A helical minibinder against a HigA2-like domain

The starting design was an 83-residue helical minibinder that laid its first helix across the target, a HigA2-like helix-turn-helix domain-containing protein from Ottowia. All structures and changes in binding described here were predicted by computation, and none was confirmed by measurement.

Target sequence: MTKASSQEAMLPTDNIFATFGFPPDEAEELLAEADRRIGEEIALKEKLAGAVTSWMTERQLTHESAASQLGVDLSVISKVVRQHLNEFSIGDLFSMAFRTGKRFAIALH

Starting design: PSEEDKEEFLDLLIQFAGELRLAIKTNPELAKIYASISGSMNYEEFIEFLDSVIEAVPPNSQLAKVARRLKAKMEEMRRKLNQ

Modelled complex:
Amino acid sequence: MTKASSQEAMLPTDNIFATFGFPPDEAEELLAEADRRIGEEIALKEKLAGAVTSWMTERQLTHESAASQLGVDLSVISKVVRQHLNEFSIGDLFSMAFRTGKRFAIALH
Amino acid sequence: PSEEDKEEFLDLLIQFAGELRLAIKTNPELAKIYASISGSMNYEEFIEFLDSVIEAVPPNSQLAKVARRLKAKMEEMRRKLNQ
């Protein structure tokens, strides 16, 4: 029962750093670093989007009113509310959060 | 290629890997593209892979943006090695 001819272990070979030829230990470390970085980015985006949604809740704004006040398309507000943040950079979300006037934890004393 | 080029390439590759792993969880077409990789890729195969990823995701997504930057950096580095 040899498995070498017809199989690559599907999950062990899904490390893109291995496909670039990094040794297994380095490939695993690089993948872990990639996961850590994306986790930090997601957390920051969520914090910034949370500032926008908190502002909307506190002011009892509709999506339309929030979009008008922030000068963005209605679809942007819908995505922020639904936590569909992948299309936004940190800078996009920061600009929106900054325009609400709401304080967020990163920059204030 | 300079040491700065190599550092930027690795940084982009790390960012690309993270974005790709996140996107695969919710995009079956992208998961199929990734699953088709059977071993190490040469330069041309990796460029084709990046093109496939770009075509499979929204053009404004972070994954598409990083993939385009990674492709551009690879092409720049290839030109510097031109003989």
């Amino acid at each position: 029962m040899t498995k070498a001819s017809s199989q690559e272990a599907m999950l062990p070979t899904d490390n893109i750093f291995a496909t670039f030829g990094f040794p297994p230990d380095e490939a695993e470390e690089l993948l872990a670093e990639a996961d850590r970085r994306i986790g930090e980015e997601i957390a920051l985006k969520e914090k910034l989007a949370g500032a926008v949604t908190s502002w909307m809740t506190e002011r009892q704004l509709t999506h339309e009113s929030a979009a008008s006040q922030l000068g963005v398309d209605l679809s942007v507000i819908s995505k922020v509310v639904r936590q569909h943040l992948n299309e936004f950079s940190i800078g996009d979300l920061f600009s929106m959060a900054f325009r609400t006037g709401k304080r967020f934890a990163i920059a204030l004393h | 290629p300079s040491e700065e080029d190599k550092e930027e390439f690795l940084d982009l590759l790390i960012q690309f890997a993270g974005e790709l792993r996140l996107a695969i969880k919710t995009n079956p077409e992208l998961a199929k593209i990734y699953a088709s990789i059977s071993g190490s890729m040469n330069y041309e195969e990796f460029i084709e892979f990046l093109d496939s990823v770009i075509e499979a995701v929204p053009p404004n997504s972070q994954l598409a943006k990083v993939a385009r930057r990674l492709k551009a950096k690879m092409e720049e580095m290839r030109r510097k090695l031109n003989q």

The binder's L13, I14 and A17 gathered around target F17, while its F9, L13 and F46 met target F20. Binder D11 and R21 formed salt bridges with target R37 and D35, respectively, and binder Y34 and M41 made hydrogen bonds to the target's backbone. This design was the first parent, the best design so far, from which mutants were made and against which they were judged.

The first mutant carried L13->S in helix 1, where the leucine had rested against target F17 and F20. It was predicted to bind worse and was dropped. No reliable pose emerged, but a small, polar serine would probably have left the aromatic rings poorly covered.

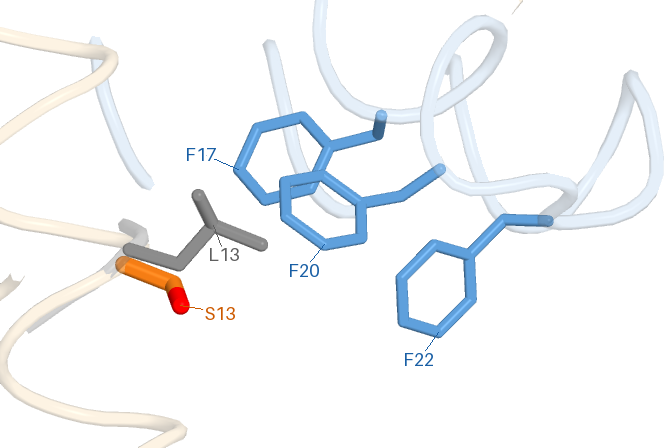
L13->S is laid onto the parent's pose beside target F17, F20 and F22, with the old side chain gray, the new one orange and target residues blue. These views use one predicted model apiece and draw its polar contacts as dashes; only those that persist from model to model count as bonds in the text.

E19->T replaced a helix 1 glutamate that touched target I38 and lay near the like charge of target E41. Computed binding went down, and the parent stayed. The mutant could not be placed with confidence; perhaps the short, branched threonine cost more in packing or helix stability than it saved in repulsion.

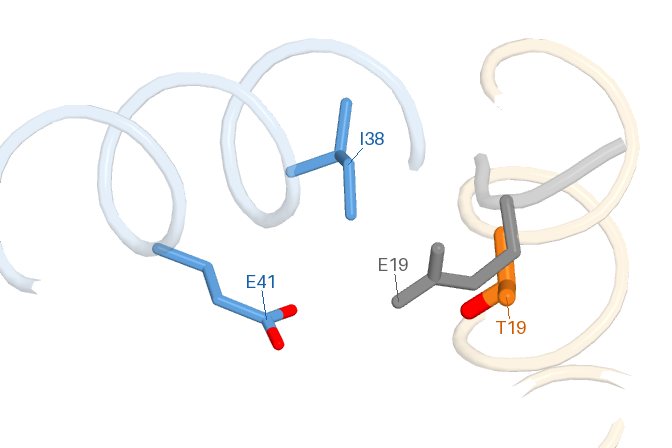
E19->T is shown with target I38 and E41.

In the same helix, R21->I exchanged an arginine that lay against target L31 and paired with target D35. By the model, this mutant was less likely to bind, so arginine was retained. Its pose was uncertain, although loss of the salt bridge, which isoleucine cannot form, was a plausible cause.

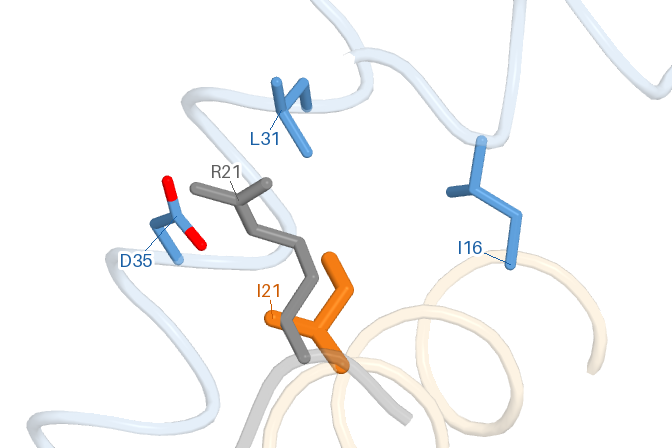
R21->I is shown with target I16, L31 and D35.

The loop replacement N60->F altered an asparagine that only grazed target E87. Predicted binding was about the same, and the parent was kept. The phenylalanine likewise scarcely reached E87, and a new contact between binder Q62 and target S89 brought no evident benefit.

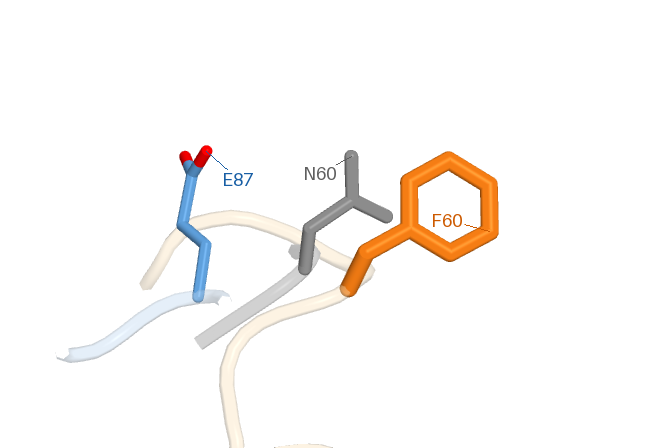
N60->F is shown with target E87.

L22->R put arginine in place of a helix 1 leucine that sat on target I38 and I42. The replacement was computed to be unfavorable and was not kept. Without a dependable pose the reason remained tentative, but a charged group may have been costly beside these hydrophobic side chains.

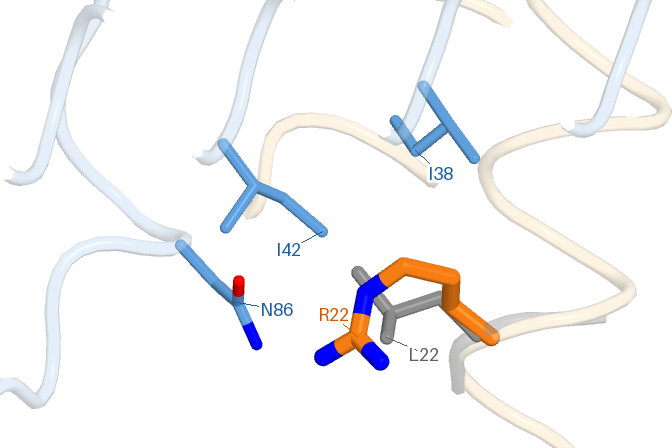
L22->R is laid onto the parent's pose near target I38, I42 and N86.

In helix 3, F46->K replaced a ring that contacted target I16 and F20. Computed binding went up sharply, and this mutant became the parent. The lysine still lay against F20 and also made a hydrogen bond to its backbone. Elsewhere, binder L10 and L13 gained target F22 and binder M41 reached F20, while binder S40 lost target T19. A flexible chain with a polar tip may have let the surrounding residues settle more closely around the target's rings.

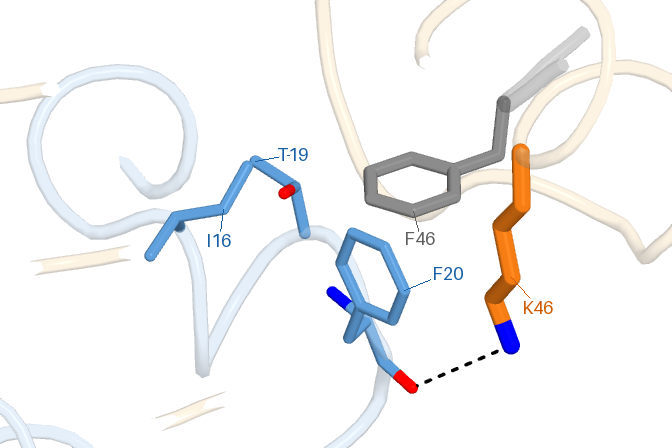
F46->K is shown with target I16, T19 and F20.

I14->K changed a helix 1 isoleucine that touched target F17, L30, E33, A34 and R37. The mutant was about level with the parent by the score and was not adopted. Lysine kept contact with F17 and E33 and formed a salt bridge with the latter, which apparently offset the packing it gave up.

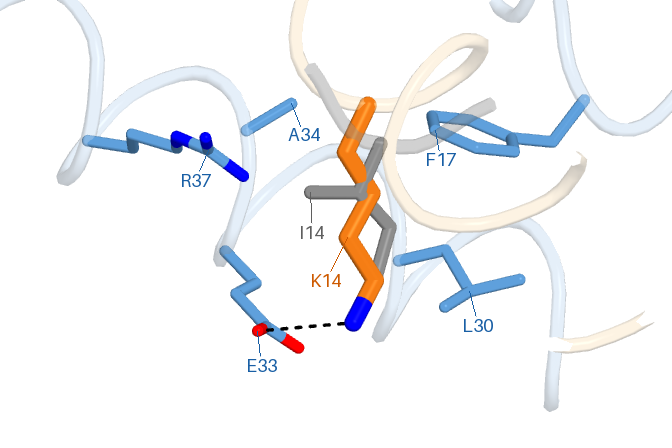
I14->K is shown with target F17, L30, E33, A34 and R37.

L13->W enlarged the binder leucine that now nestled among target F17, F20 and F22. This mutant was predicted to bind far worse, and leucine remained. No trustworthy pose was obtained, but the indole ring was probably too large for the space.

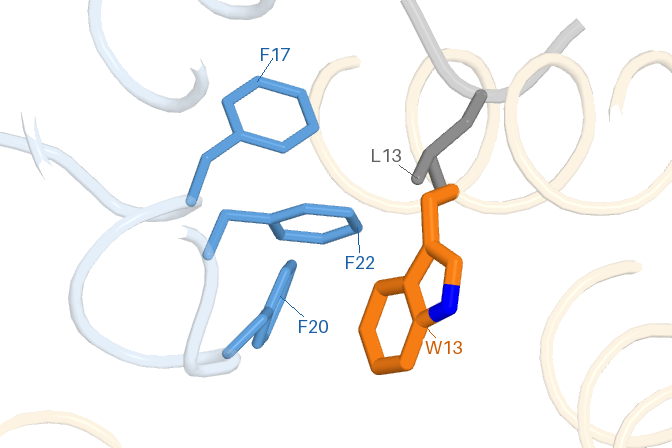
L13->W is shown with target F17, F20 and F22.

With L22->Q, the binder leucine on target I38 and I42 gave way to glutamine. The mutant was superior by the score and became the parent, carrying K46 with it. Glutamine touched the same isoleucines, so the contacts did not explain the gain. Its neutral amide may have suited a partly exposed site better than either leucine's hydrocarbon tip or arginine's charge.

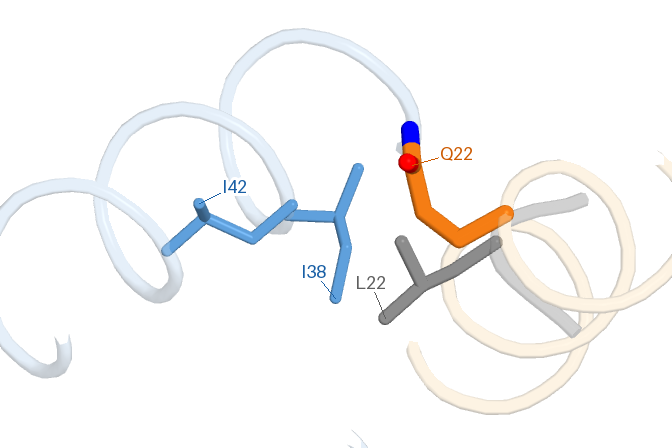
L22->Q is shown with target I38 and I42.

In helix 4, M74->F replaced a methionine that leaned on target F20. Computed binding went down steeply, and the mutant was discarded. The new ring still met F20, and binder F49 now touched it too, so no lost contact accounted for the fall. A rigid ring may have crowded this region or strained the binder's core.

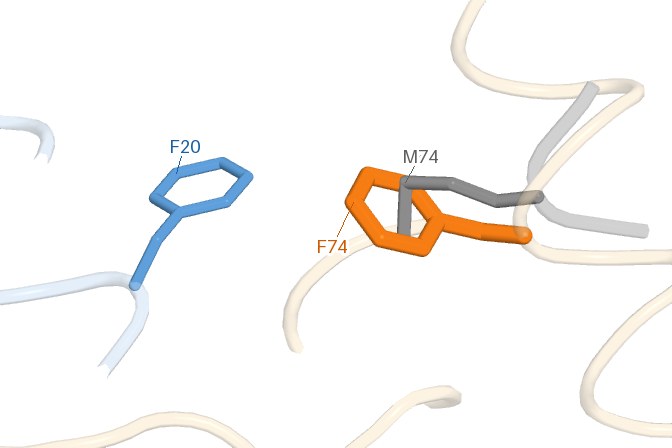
M74->F is shown with target F20.

S61->D introduced aspartate at a loop serine that made only glancing contact with target E87. The replacement was computed to be favorable and joined K46 and Q22 in the parent. The aspartate lay near the like charge of E87, which would ordinarily be a penalty. However, binder Q15 gained a hydrogen bond to target E41, suggesting an indirect benefit through a small shift in how the binder sat.

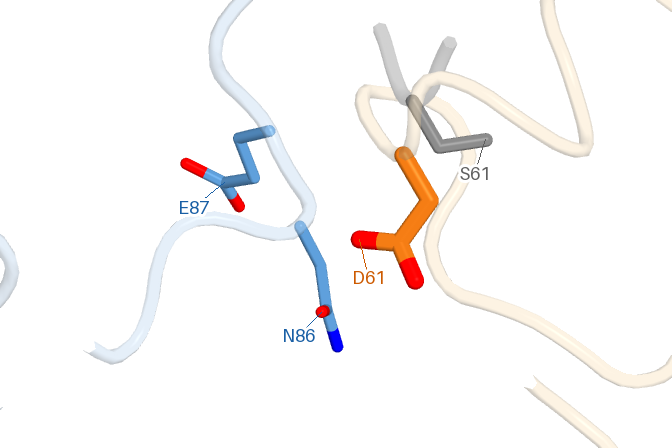
S61->D is shown with target N86 and E87.

K46->R exchanged the helix 3 lysine that lay along target F20 and bonded to its backbone. Predicted binding hardly moved, and lysine was kept. Arginine made the same contacts, so either long, positively charged side chain seemed to serve.

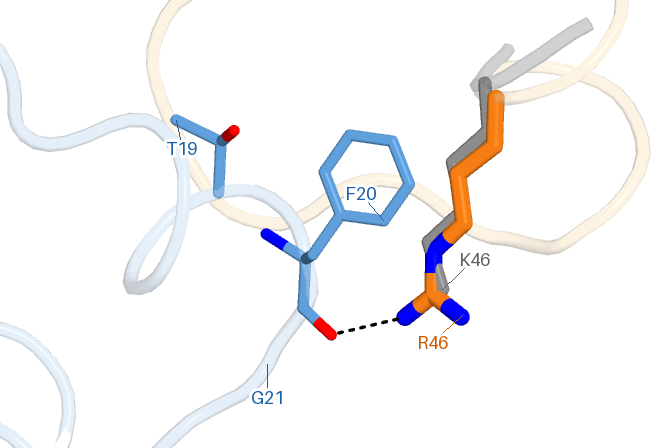
K46->R is shown with target T19, F20 and G21.

Q22->F placed a ring where the binder's glutamine touched target I38 and I42. By the model, the mutant was about as likely to bind as the parent, which stayed. Phenylalanine contacted I42 but not I38. The position thus appeared to accept quite different uncharged side chains, and polarity alone could not explain glutamine's advantage over leucine.

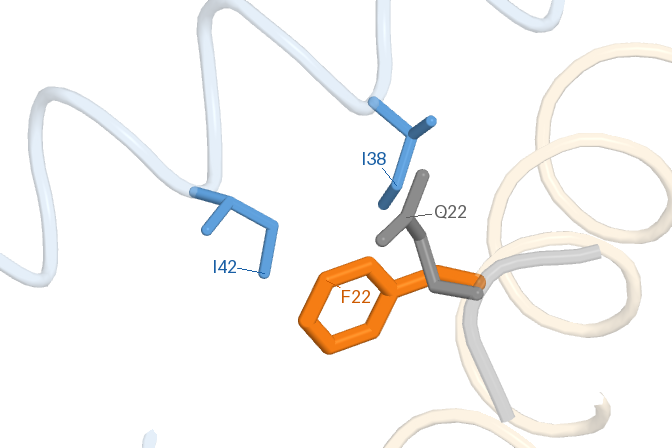
Q22->F is shown with target I38 and I42.

N60->H replaced the loop asparagine, which in this parent rested against target E87. The change was computed to be roughly neutral and was not carried forward. Histidine made the same contact, and together with the phenylalanine result this suggested that little depended on this side chain.

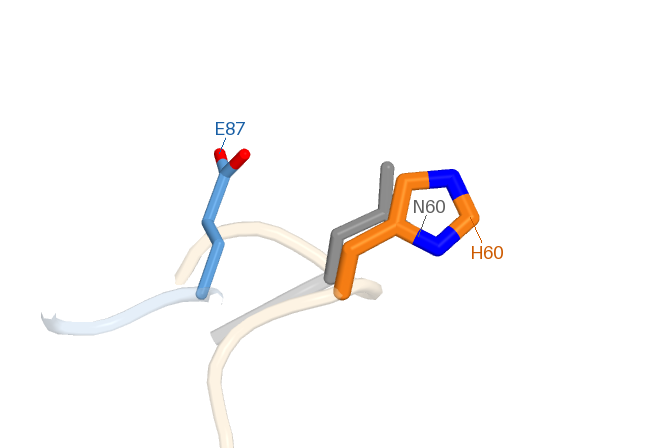
N60->H is shown with target E87.

L13->W was then made in the parent bearing K46, Q22 and D61, where the leucine still touched target F17, F20 and F22. The mutant was far inferior by the score and was set aside. Of those rings, tryptophan retained only F20. Binder F49 gained contact with F20, but binder M74 lost it, and the hydrogen bond from binder Q15 to target E41 disappeared. These shifts supported the idea that an oversized residue here disturbed the wider interface.

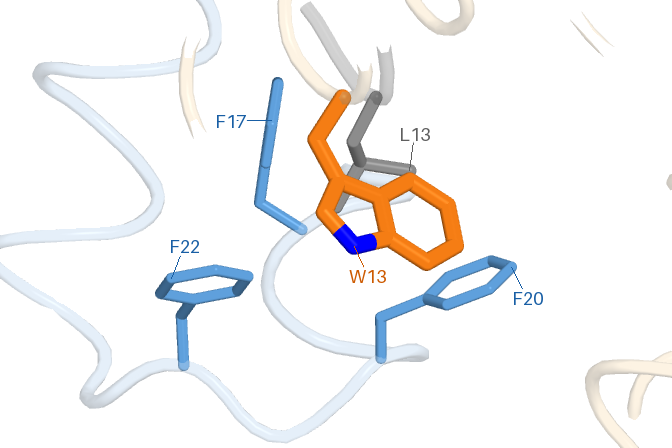
L13->W is shown in this parent with target F17, F20 and F22.

M74->Q substituted glutamine for the helix 4 methionine beside target F20. Computed binding was essentially unchanged, and methionine stayed. Glutamine only brushed F20, and binder K46 lost its hydrogen bond to that residue's backbone. Avoiding bulk at position 74 therefore seemed more important than close packing, and the hydrogen bond was probably not the whole reason for the benefit of K46.

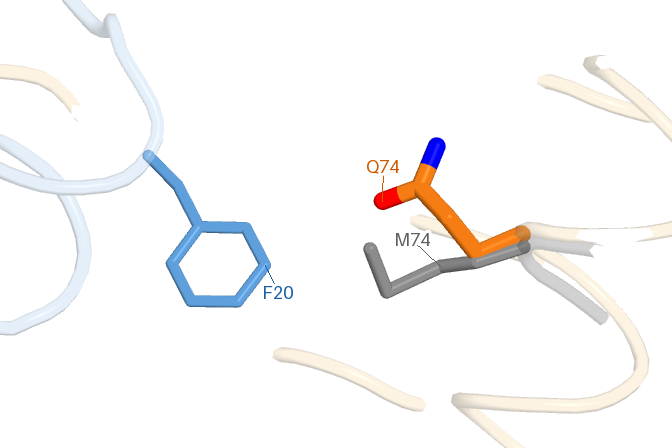
M74->Q is shown with target F20.

Q62->Y changed a helix 4 glutamine that shared a backbone hydrogen bond with target N86, bonded to the backbone of target E87, and touched target F88 and S89. The mutant was predicted to bind worse, leaving the parent in place. Tyrosine preserved the N86 bond and the S89 contact but lost the others, probably because its ring could not reproduce the fit and hydrogen bonding of the slender amide.

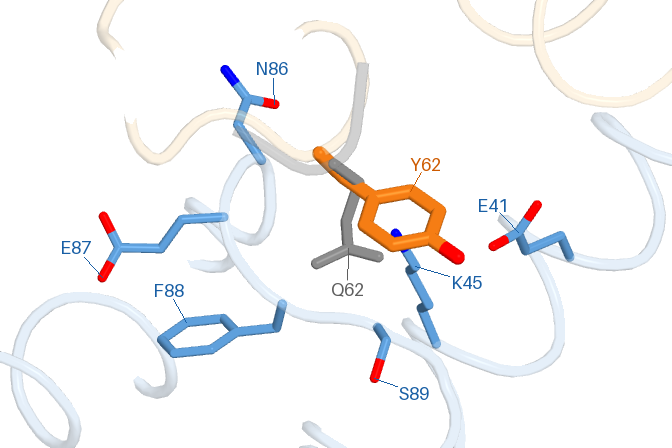
Q62->Y is shown with target E41, K45, N86, E87, F88 and S89.

The best design overall combined F46->K, L22->Q and S61->D. It had a confidently modelled interface and was predicted to bind far better than the starting design.

Final design: PSEEDKEEFLDLLIQFAGELRQAIKTNPELAKIYASISGSMNYEEKIEFLDSVIEAVPPNDQLAKVARRLKAKMEEMRRKLNQ

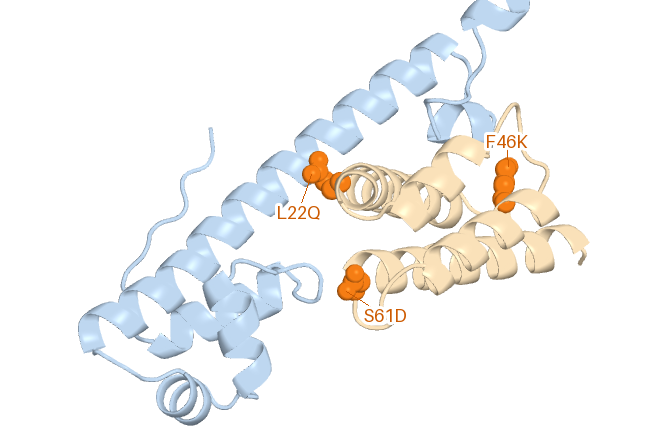
The final complex is shown with the target pale blue, the binder pale orange and the side chains that differ from the start as orange spheres.

Taken together, the predictions favored a binder that covered target F17, F20 and F22 without crowding them. At binder position 13 this meant leucine rather than serine or tryptophan. At 46 it meant lysine or arginine, whose flexible chains could reach both target F20 and its backbone, and at 74 it meant methionine or glutamine. Phenylalanine was strongly disfavored at both. Position 14 accepted either the broad packing of isoleucine or a lysine paired with target E33.

Around this center, the predictions favored keeping binder R21 opposite target D35, binder E19 against target I38, and binder Q62 along the target loop from N86 to S89. Binder position 22 did best with glutamine or phenylalanine, position 61 preferred aspartate to serine, and position 60 was tolerant. The changes to avoid were large rings at 13, 46, 62 and 74, arginine at 22, and the shorter side chains tried at 13, 19 and 21.